# Tuning a nanobody against HypA

Hydrogenase maturation factor HypA helps deliver nickel to hydrogenase enzymes. The version targeted here came from Actinomycetes, and the site combined one face of a helix with the edge of a neighbouring beta strand.

Target sequence: MHELGITQGIAEAVLDAVADARVTCVHLEIGRLSGVVADSVRFCFDLVAEGTALEGARLEIAEPAGWGACRDCGNEFDVTGPIALCRCGGGDVAVLAGRELRIRSVEVE

Starting nanobody sequence: QLQLVESGGGLVQAGGSMRLSCAASRNVANLNVGWHRQAPGKQRELVAKILRDMTIYADSVKGRFTISRDNTKNTVYLQMNSLKVEDTAVYYCAARDLSTGETYWGQGTQVTVSS

A model of the two together, with the target as the first chain:
Amino acid sequence: MHELGITQGIAEAVLDAVADARVTCVHLEIGRLSGVVADSVRFCFDLVAEGTALEGARLEIAEPAGWGACRDCGNEFDVTGPIALCRCGGGDVAVLAGRELRIRSVEVE
Amino acid sequence: QLQLVESGGGLVQAGGSMRLSCAASRNVANLNVGWHRQAPGKQRELVAKILRDMTIYADSVKGRFTISRDNTKNTVYLQMNSLKVEDTAVYYCAARDLSTGETYWGQGTQVTVSS
């Protein structure tokens, strides 16, 4: 499962960073254009956390929306899919938000 | 091989703010750098750590303290806001070299919060 491998990588990164500390919360950003389903990561997290310093930790996920700017006309707009096309007809769009896949912060006892 | 020098401690009134600095003798890019504190009669405890873009906070300071890094100055900062008497402690900078696994400690800086 795609999200299982992602969740395992997240858990490993957190465990390396916190060493012996017990984790109470992990804050993630999973952008809506990332291709990663946040609810699947939530499910996988409970499984991956068992028997580790992450067991019982809360998982908080922010899901930034896709946002783009047309380089031809400067219009900014919601990006909802893999192909972004400006209302002006231009296809040269900078994706400003929505592709995040990262650990924002961790809380420990 | 690595020297850490803390600065910025002192006396502050409750509710006040203070910023601690930890200057490292070399590049901090491969370092897991953080702050610990030890109050009188208590064990040393983790306050905050930073590794690349990931930050870690003790529950007791979340929302009041902010850790940050300036790689051009090889320096890690701890911004402490809404200070409480319970925050009174010696604050130590610590760094773990990810390539060697060794941990280095600074000498500590006293923070005293008066009511």

The target's helix offered Ala13, Asp16, Ala17 and Val18, and its strand ran from Ile103 to Val108. Numbering is sequential along each chain and follows no antibody scheme. Every structure and binding effect below was computed, and none was measured. Each mutant was made from, and compared with, the best design so far.

## I56V

The first mutation trimmed one carbon from Ile56, in the binder's CDR2 loop, which rested against the target's Ala17, Val18 and Val108. The predicted verdict on binding was an improvement, and I56V was kept.

Val56 still touched Val18 and Val108 but traded Ala17 for Val106. The smaller branched side chain probably fitted more comfortably between helix and strand.

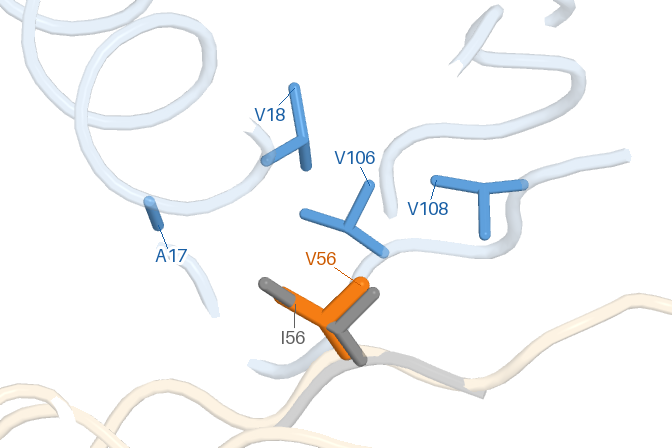
I56V beside Ala17, Val18, Val106 and Val108, with the old side chain gray, the new one orange and target residues blue. Only one of the repeated predictions is pictured each time, with dashes for its possible hydrogen bonds; some don't hold up in repeat predictions, and the text doesn't count them.

## T55D

Next door, binder Thr55, which shared a backbone hydrogen bond with target Val106, became aspartate. T55D was expected to lower affinity sharply, and threonine stayed.

No reliable complex emerged, so there were no contacts to explain the loss. One possibility is the cost of stripping water from a charged group beside the paired backbones.

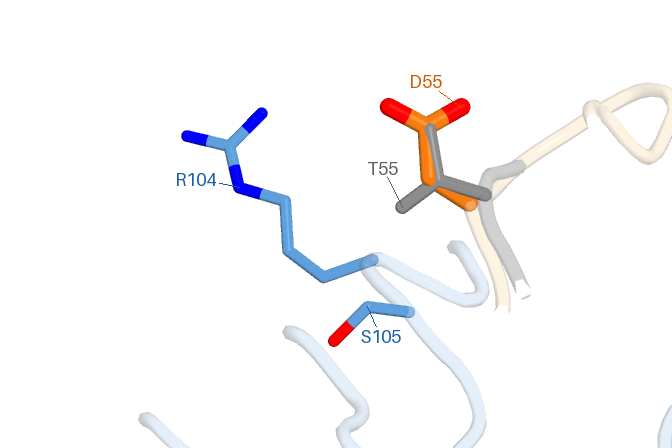
T55D overlaid on the earlier pose, near target Arg104 and Ser105.

## M54I

Isoleucine replaced CDR2's Met54, which stretched across the target's Ala13, Val14, Ala17, Ile103 and Val106. Bearing M54I, the binder was predicted to hold the target more strongly, and the mutation was carried forward.

Ile54 touched only Ala13, Ala17 and Ile103. Meanwhile, binder Leu51 met target Asp16, and binder Val56 shifted from Val106 back to Ala17. A compact, less flexible side chain may have mattered more than reach.

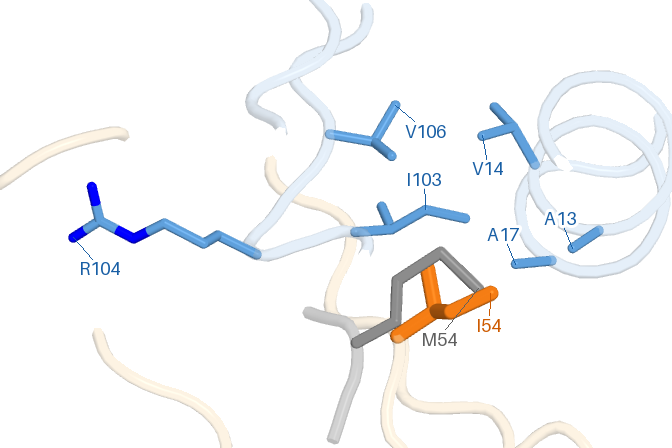
M54I among target Ala13, Val14, Ala17, Ile103 and Val106.

## L98R

In the binder's CDR3 loop, Leu98 had no lasting contact with the target and was changed to arginine. The computed verdict was better binding, so L98R was adopted.

Arg98 formed a salt bridge with target Asp16, as did binder Arg52. The binder's Lys49 also settled against target Val18, while its Asn32 lost a hydrogen bond to the Asp16 backbone. Pairing an idle position with an opposite charge likely drove the gain.

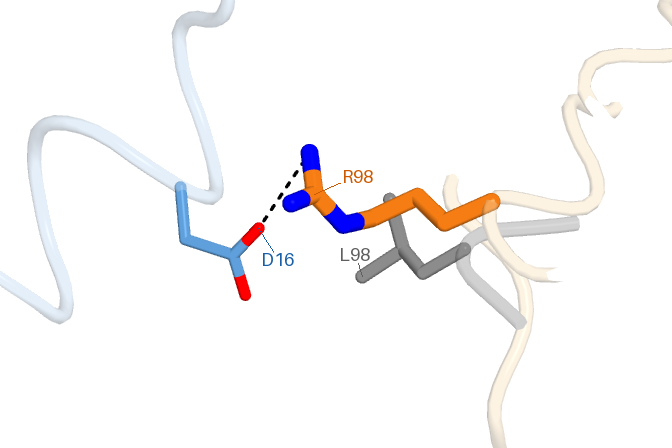
L98R beside target Asp16.

## R98K

Binder Arg98, now paired with target Asp16, was then swapped for lysine. This mutation was expected to raise affinity, and lysine took over the position.

The salt bridge persisted, so the contacts alone did not explain the difference. Both positive residues outranked leucine, suggesting that charge mattered, and lysine's smaller tip may have been easier to accommodate.

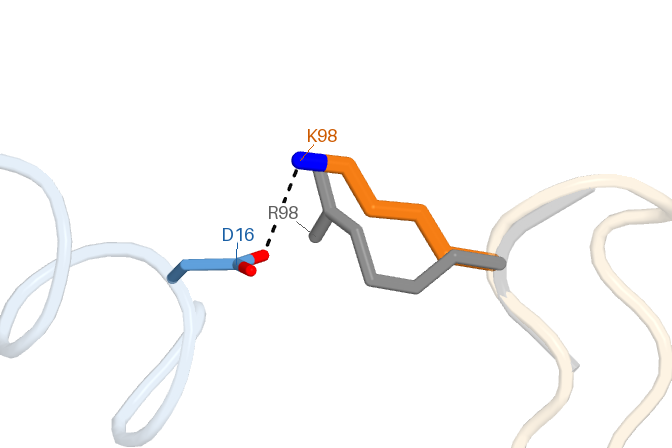
R98K beside target Asp16.

## T55L

Leucine replaced binder Thr55, which by now hydrogen-bonded to the backbone of target Arg104 as well as pairing with Val106. With T55L, the binder's predicted strength was about the same, and threonine was retained.

Leu55 kept the Val106 backbone bond, gave up the Arg104 bond and leaned on target Ser105. The new packing may have roughly repaid the lost hydrogen bond.

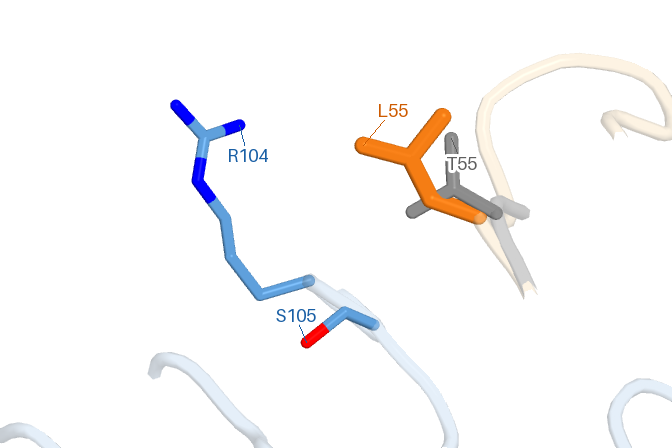
T55L near target Arg104 and Ser105.

## I54R

Binder Ile54, seated against the target's Ala13, Ala17 and Ile103, became arginine. Modelled binding came out far worse, and the mutant was dropped.

The nanobody could not be placed on the target with confidence. A long, charged side chain probably suited this nonpolar patch poorly, since those target side chains offer nothing to replace the water around a charge.

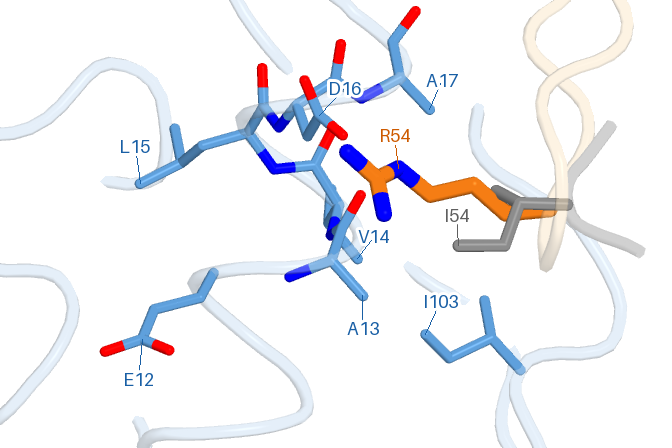
I54R overlaid on the earlier pose, near target Glu12 through Ala17 and Ile103.

## L51H

Histidine was tried in place of CDR2's Leu51, which lay against target Asp16 and Ala17. L51H was expected to reduce affinity, so leucine remained.

His51 kept both contacts and added a hydrogen bond to Asp16. However, binder Lys49 lost its bond to the target's Val18 backbone, and binder Lys62 exchanged a salt bridge with Glu107 for a hydrogen bond to Ser105. The new bonds apparently did not cover those losses and the cost of partly burying a polar ring.

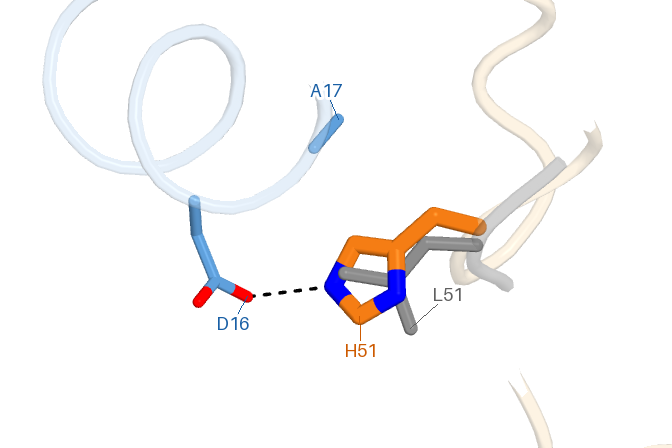
L51H beside target Asp16 and Ala17.

## I54M

This mutant returned methionine to binder position 54, where isoleucine touched target Ala13, Ala17 and Ile103. Carrying I54M, the binder was predicted to bind less strongly, and Ile54 stayed.

Methionine again reached Val14 and Val106, and binder Lys98 gained packing against Asp16. Yet binder Lys49 lost both its hydrogen bond and its packing with Val18, and Leu51 parted from Asp16. The longer side chain may have won its own contacts at its neighbours' expense.

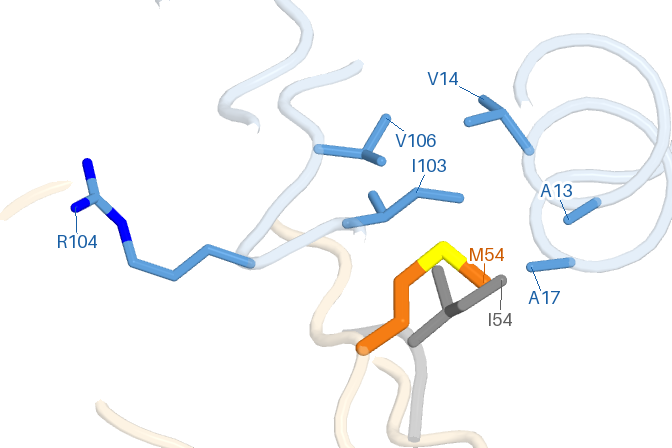
I54M among target Ala13, Val14, Ala17, Ile103 and Val106.

## I54L

Binder Ile54 was next exchanged for its isomer, leucine, at the same target patch of Ala13, Ala17 and Ile103. The predicted verdict was much weaker binding, and I54L was set aside.

Leu54 held Ala17 and Ile103 but lost Ala13. As with methionine, the binder's Lys49 left Val18 and its Leu51 left Asp16, while Lys98 pressed against Asp16. Since size and hydrophobicity hardly changed, the site seemed to prefer isoleucine's branch close to the backbone.

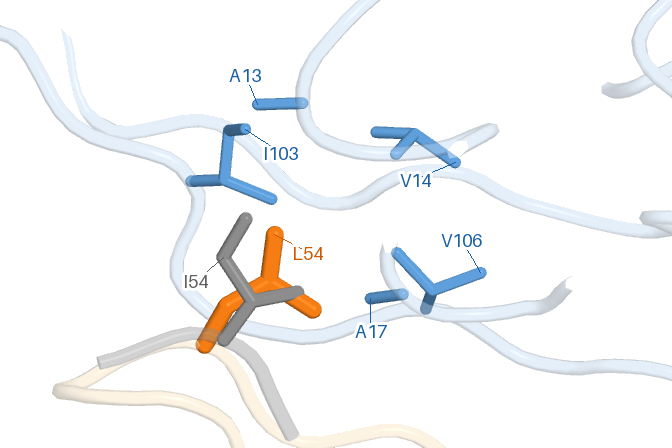
I54L among target Ala13, Val14, Ala17, Ile103 and Val106.

## V56P

Proline replaced binder Val56, which nestled among the target's Ala17, Val18 and Val108. The mutation was expected to cut affinity severely and was not kept.

There was no dependable bound structure to inspect. Proline removes a backbone NH and restricts the chain's angles, which may have distorted the segment whose flanking residues paired with the target strand.

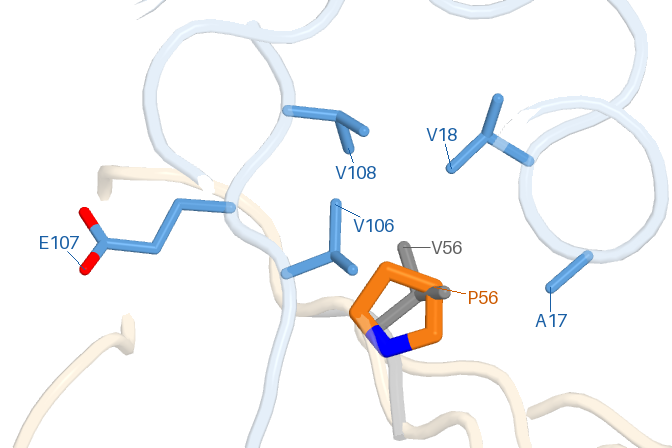
V56P overlaid on the earlier pose, near target Ala17, Val18, Val106 and Val108.

## T55P

Proline was also tried at binder Thr55, which hydrogen-bonded with the backbones of target Arg104 and Val106. Bearing T55P, the binder was predicted to bind more tightly, and this became the best design so far.

Pro55 lost the Arg104 bond but packed against Arg104 and Ser105. The Val106 backbone bond survived, as proline's carbonyl can still accept a hydrogen bond. Because leucine also reached Ser105 without a gain, the benefit may have come from the ring fixing a suitable backbone shape or from its fit against Arg104.

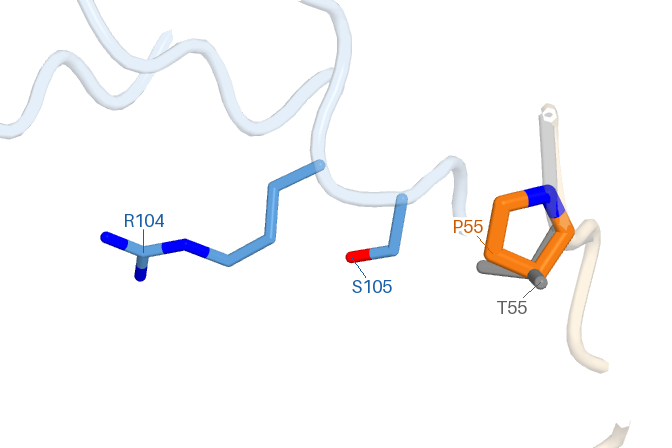
T55P near target Arg104 and Ser105.

## Y57D

CDR2's Tyr57, which lay on target Ser105 and made backbone hydrogen bonds with Val106 and Val108, became aspartate. Computed binding worsened greatly, so tyrosine stayed.

The mutant yielded no trustworthy pose. Aspartate could in principle make the same backbone bonds, but it lacks the ring and is a poor strand former. Its charge may also have been unwelcome near target Glu107.

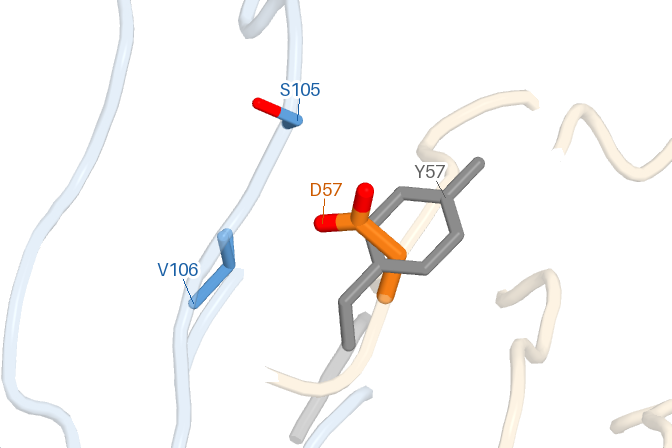
Y57D near target Ser105 and Val106.

## L51F

Phenylalanine replaced binder Leu51, which touched target Asp16 and Ala17. L51F was expected to leave affinity essentially intact, and the design kept leucine.

Phe51 met the same two residues. Taken with the histidine mutant, this suggested that the position had room for a ring but preferred a nonpolar side chain, with no reward for extra bulk.

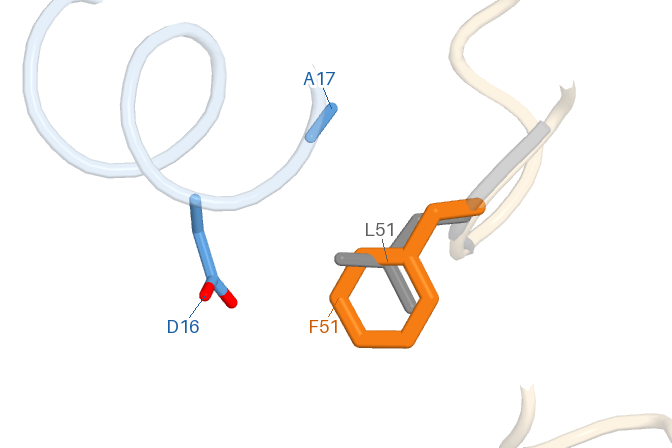
L51F beside target Asp16 and Ala17.

## V56W

Binder Val56, still tucked against target Ala17, Val18 and Val108, was changed to tryptophan. With this substitution, the binder was predicted to bind far less strongly, and valine was retained.

No convincing arrangement of the two proteins was found. Even isoleucine had ranked below valine here, so tryptophan was probably much too large for the space between helix and strand.

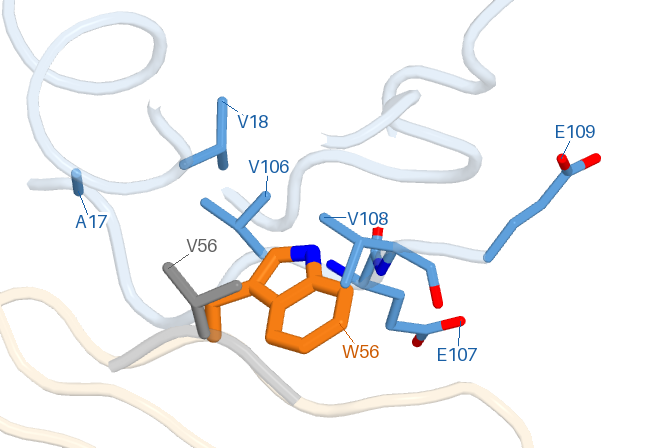
V56W overlaid on the earlier pose, near target Ala17, Val18 and Val106 through Glu109.

## R52E

CDR2's Arg52, which formed a salt bridge with target Asp16, became glutamate. The predicted verdict was a large loss of binding, and arginine stayed.

The modelled complex was too uncertain to show contacts. Reversing the charge likely turned attraction to Asp16 into repulsion.

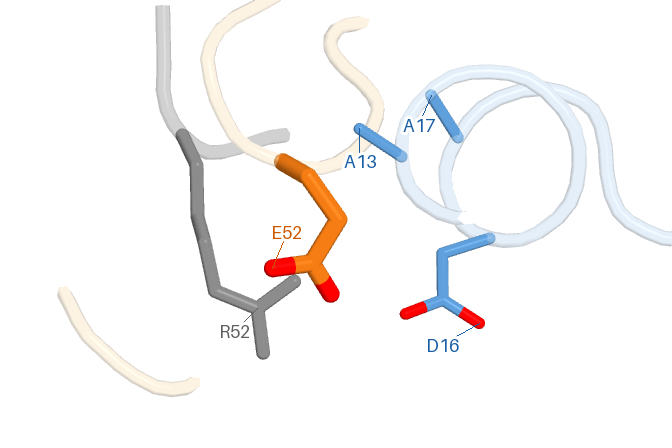
R52E overlaid on the earlier pose, near target Ala13, Asp16 and Ala17.

## The final design

The best design overall was the T55P mutant, which differed from the start by M54I, T55P, I56V and L98K, the last reached by way of arginine. Its predicted binding was far better than the starting nanobody's, and its interface was modelled with confidence.

Final sequence: QLQLVESGGGLVQAGGSMRLSCAASRNVANLNVGWHRQAPGKQRELVAKILRDIPVYADSVKGRFTISRDNTKNTVYLQMNSLKVEDTAVYYCAARDKSTGETYWGQGTQVTVSS

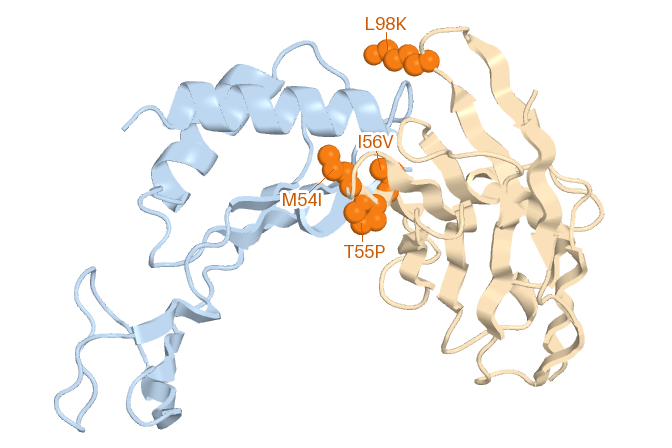
The final complex, with HypA pale blue, the nanobody pale orange and side chains that differ from the start as orange spheres.

## What HypA wants from a binder

The predictions favored a binder that paired its backbone with the target strand, using positions 55, 57 and 59 to meet Val106 and Val108. Proline did best at 55, where threonine and leucine were also tolerated, and tyrosine served at 57. Aspartate was heavily penalized at both.

Between helix and strand, the predictions favored compact hydrophobic side chains branched near the backbone: isoleucine at binder position 54 and valine at 56. They argued against methionine and especially leucine or arginine at 54, and against extra bulk or proline at 56.

Around target Asp16, they favored positive charge from binder Arg52 and Lys98, with a nonpolar leucine or phenylalanine at 51. The residues to avoid there were histidine at 51 and, above all, glutamate at 52. Across the site, matching shape and charge was a better guide to predicted binding than simply adding contacts.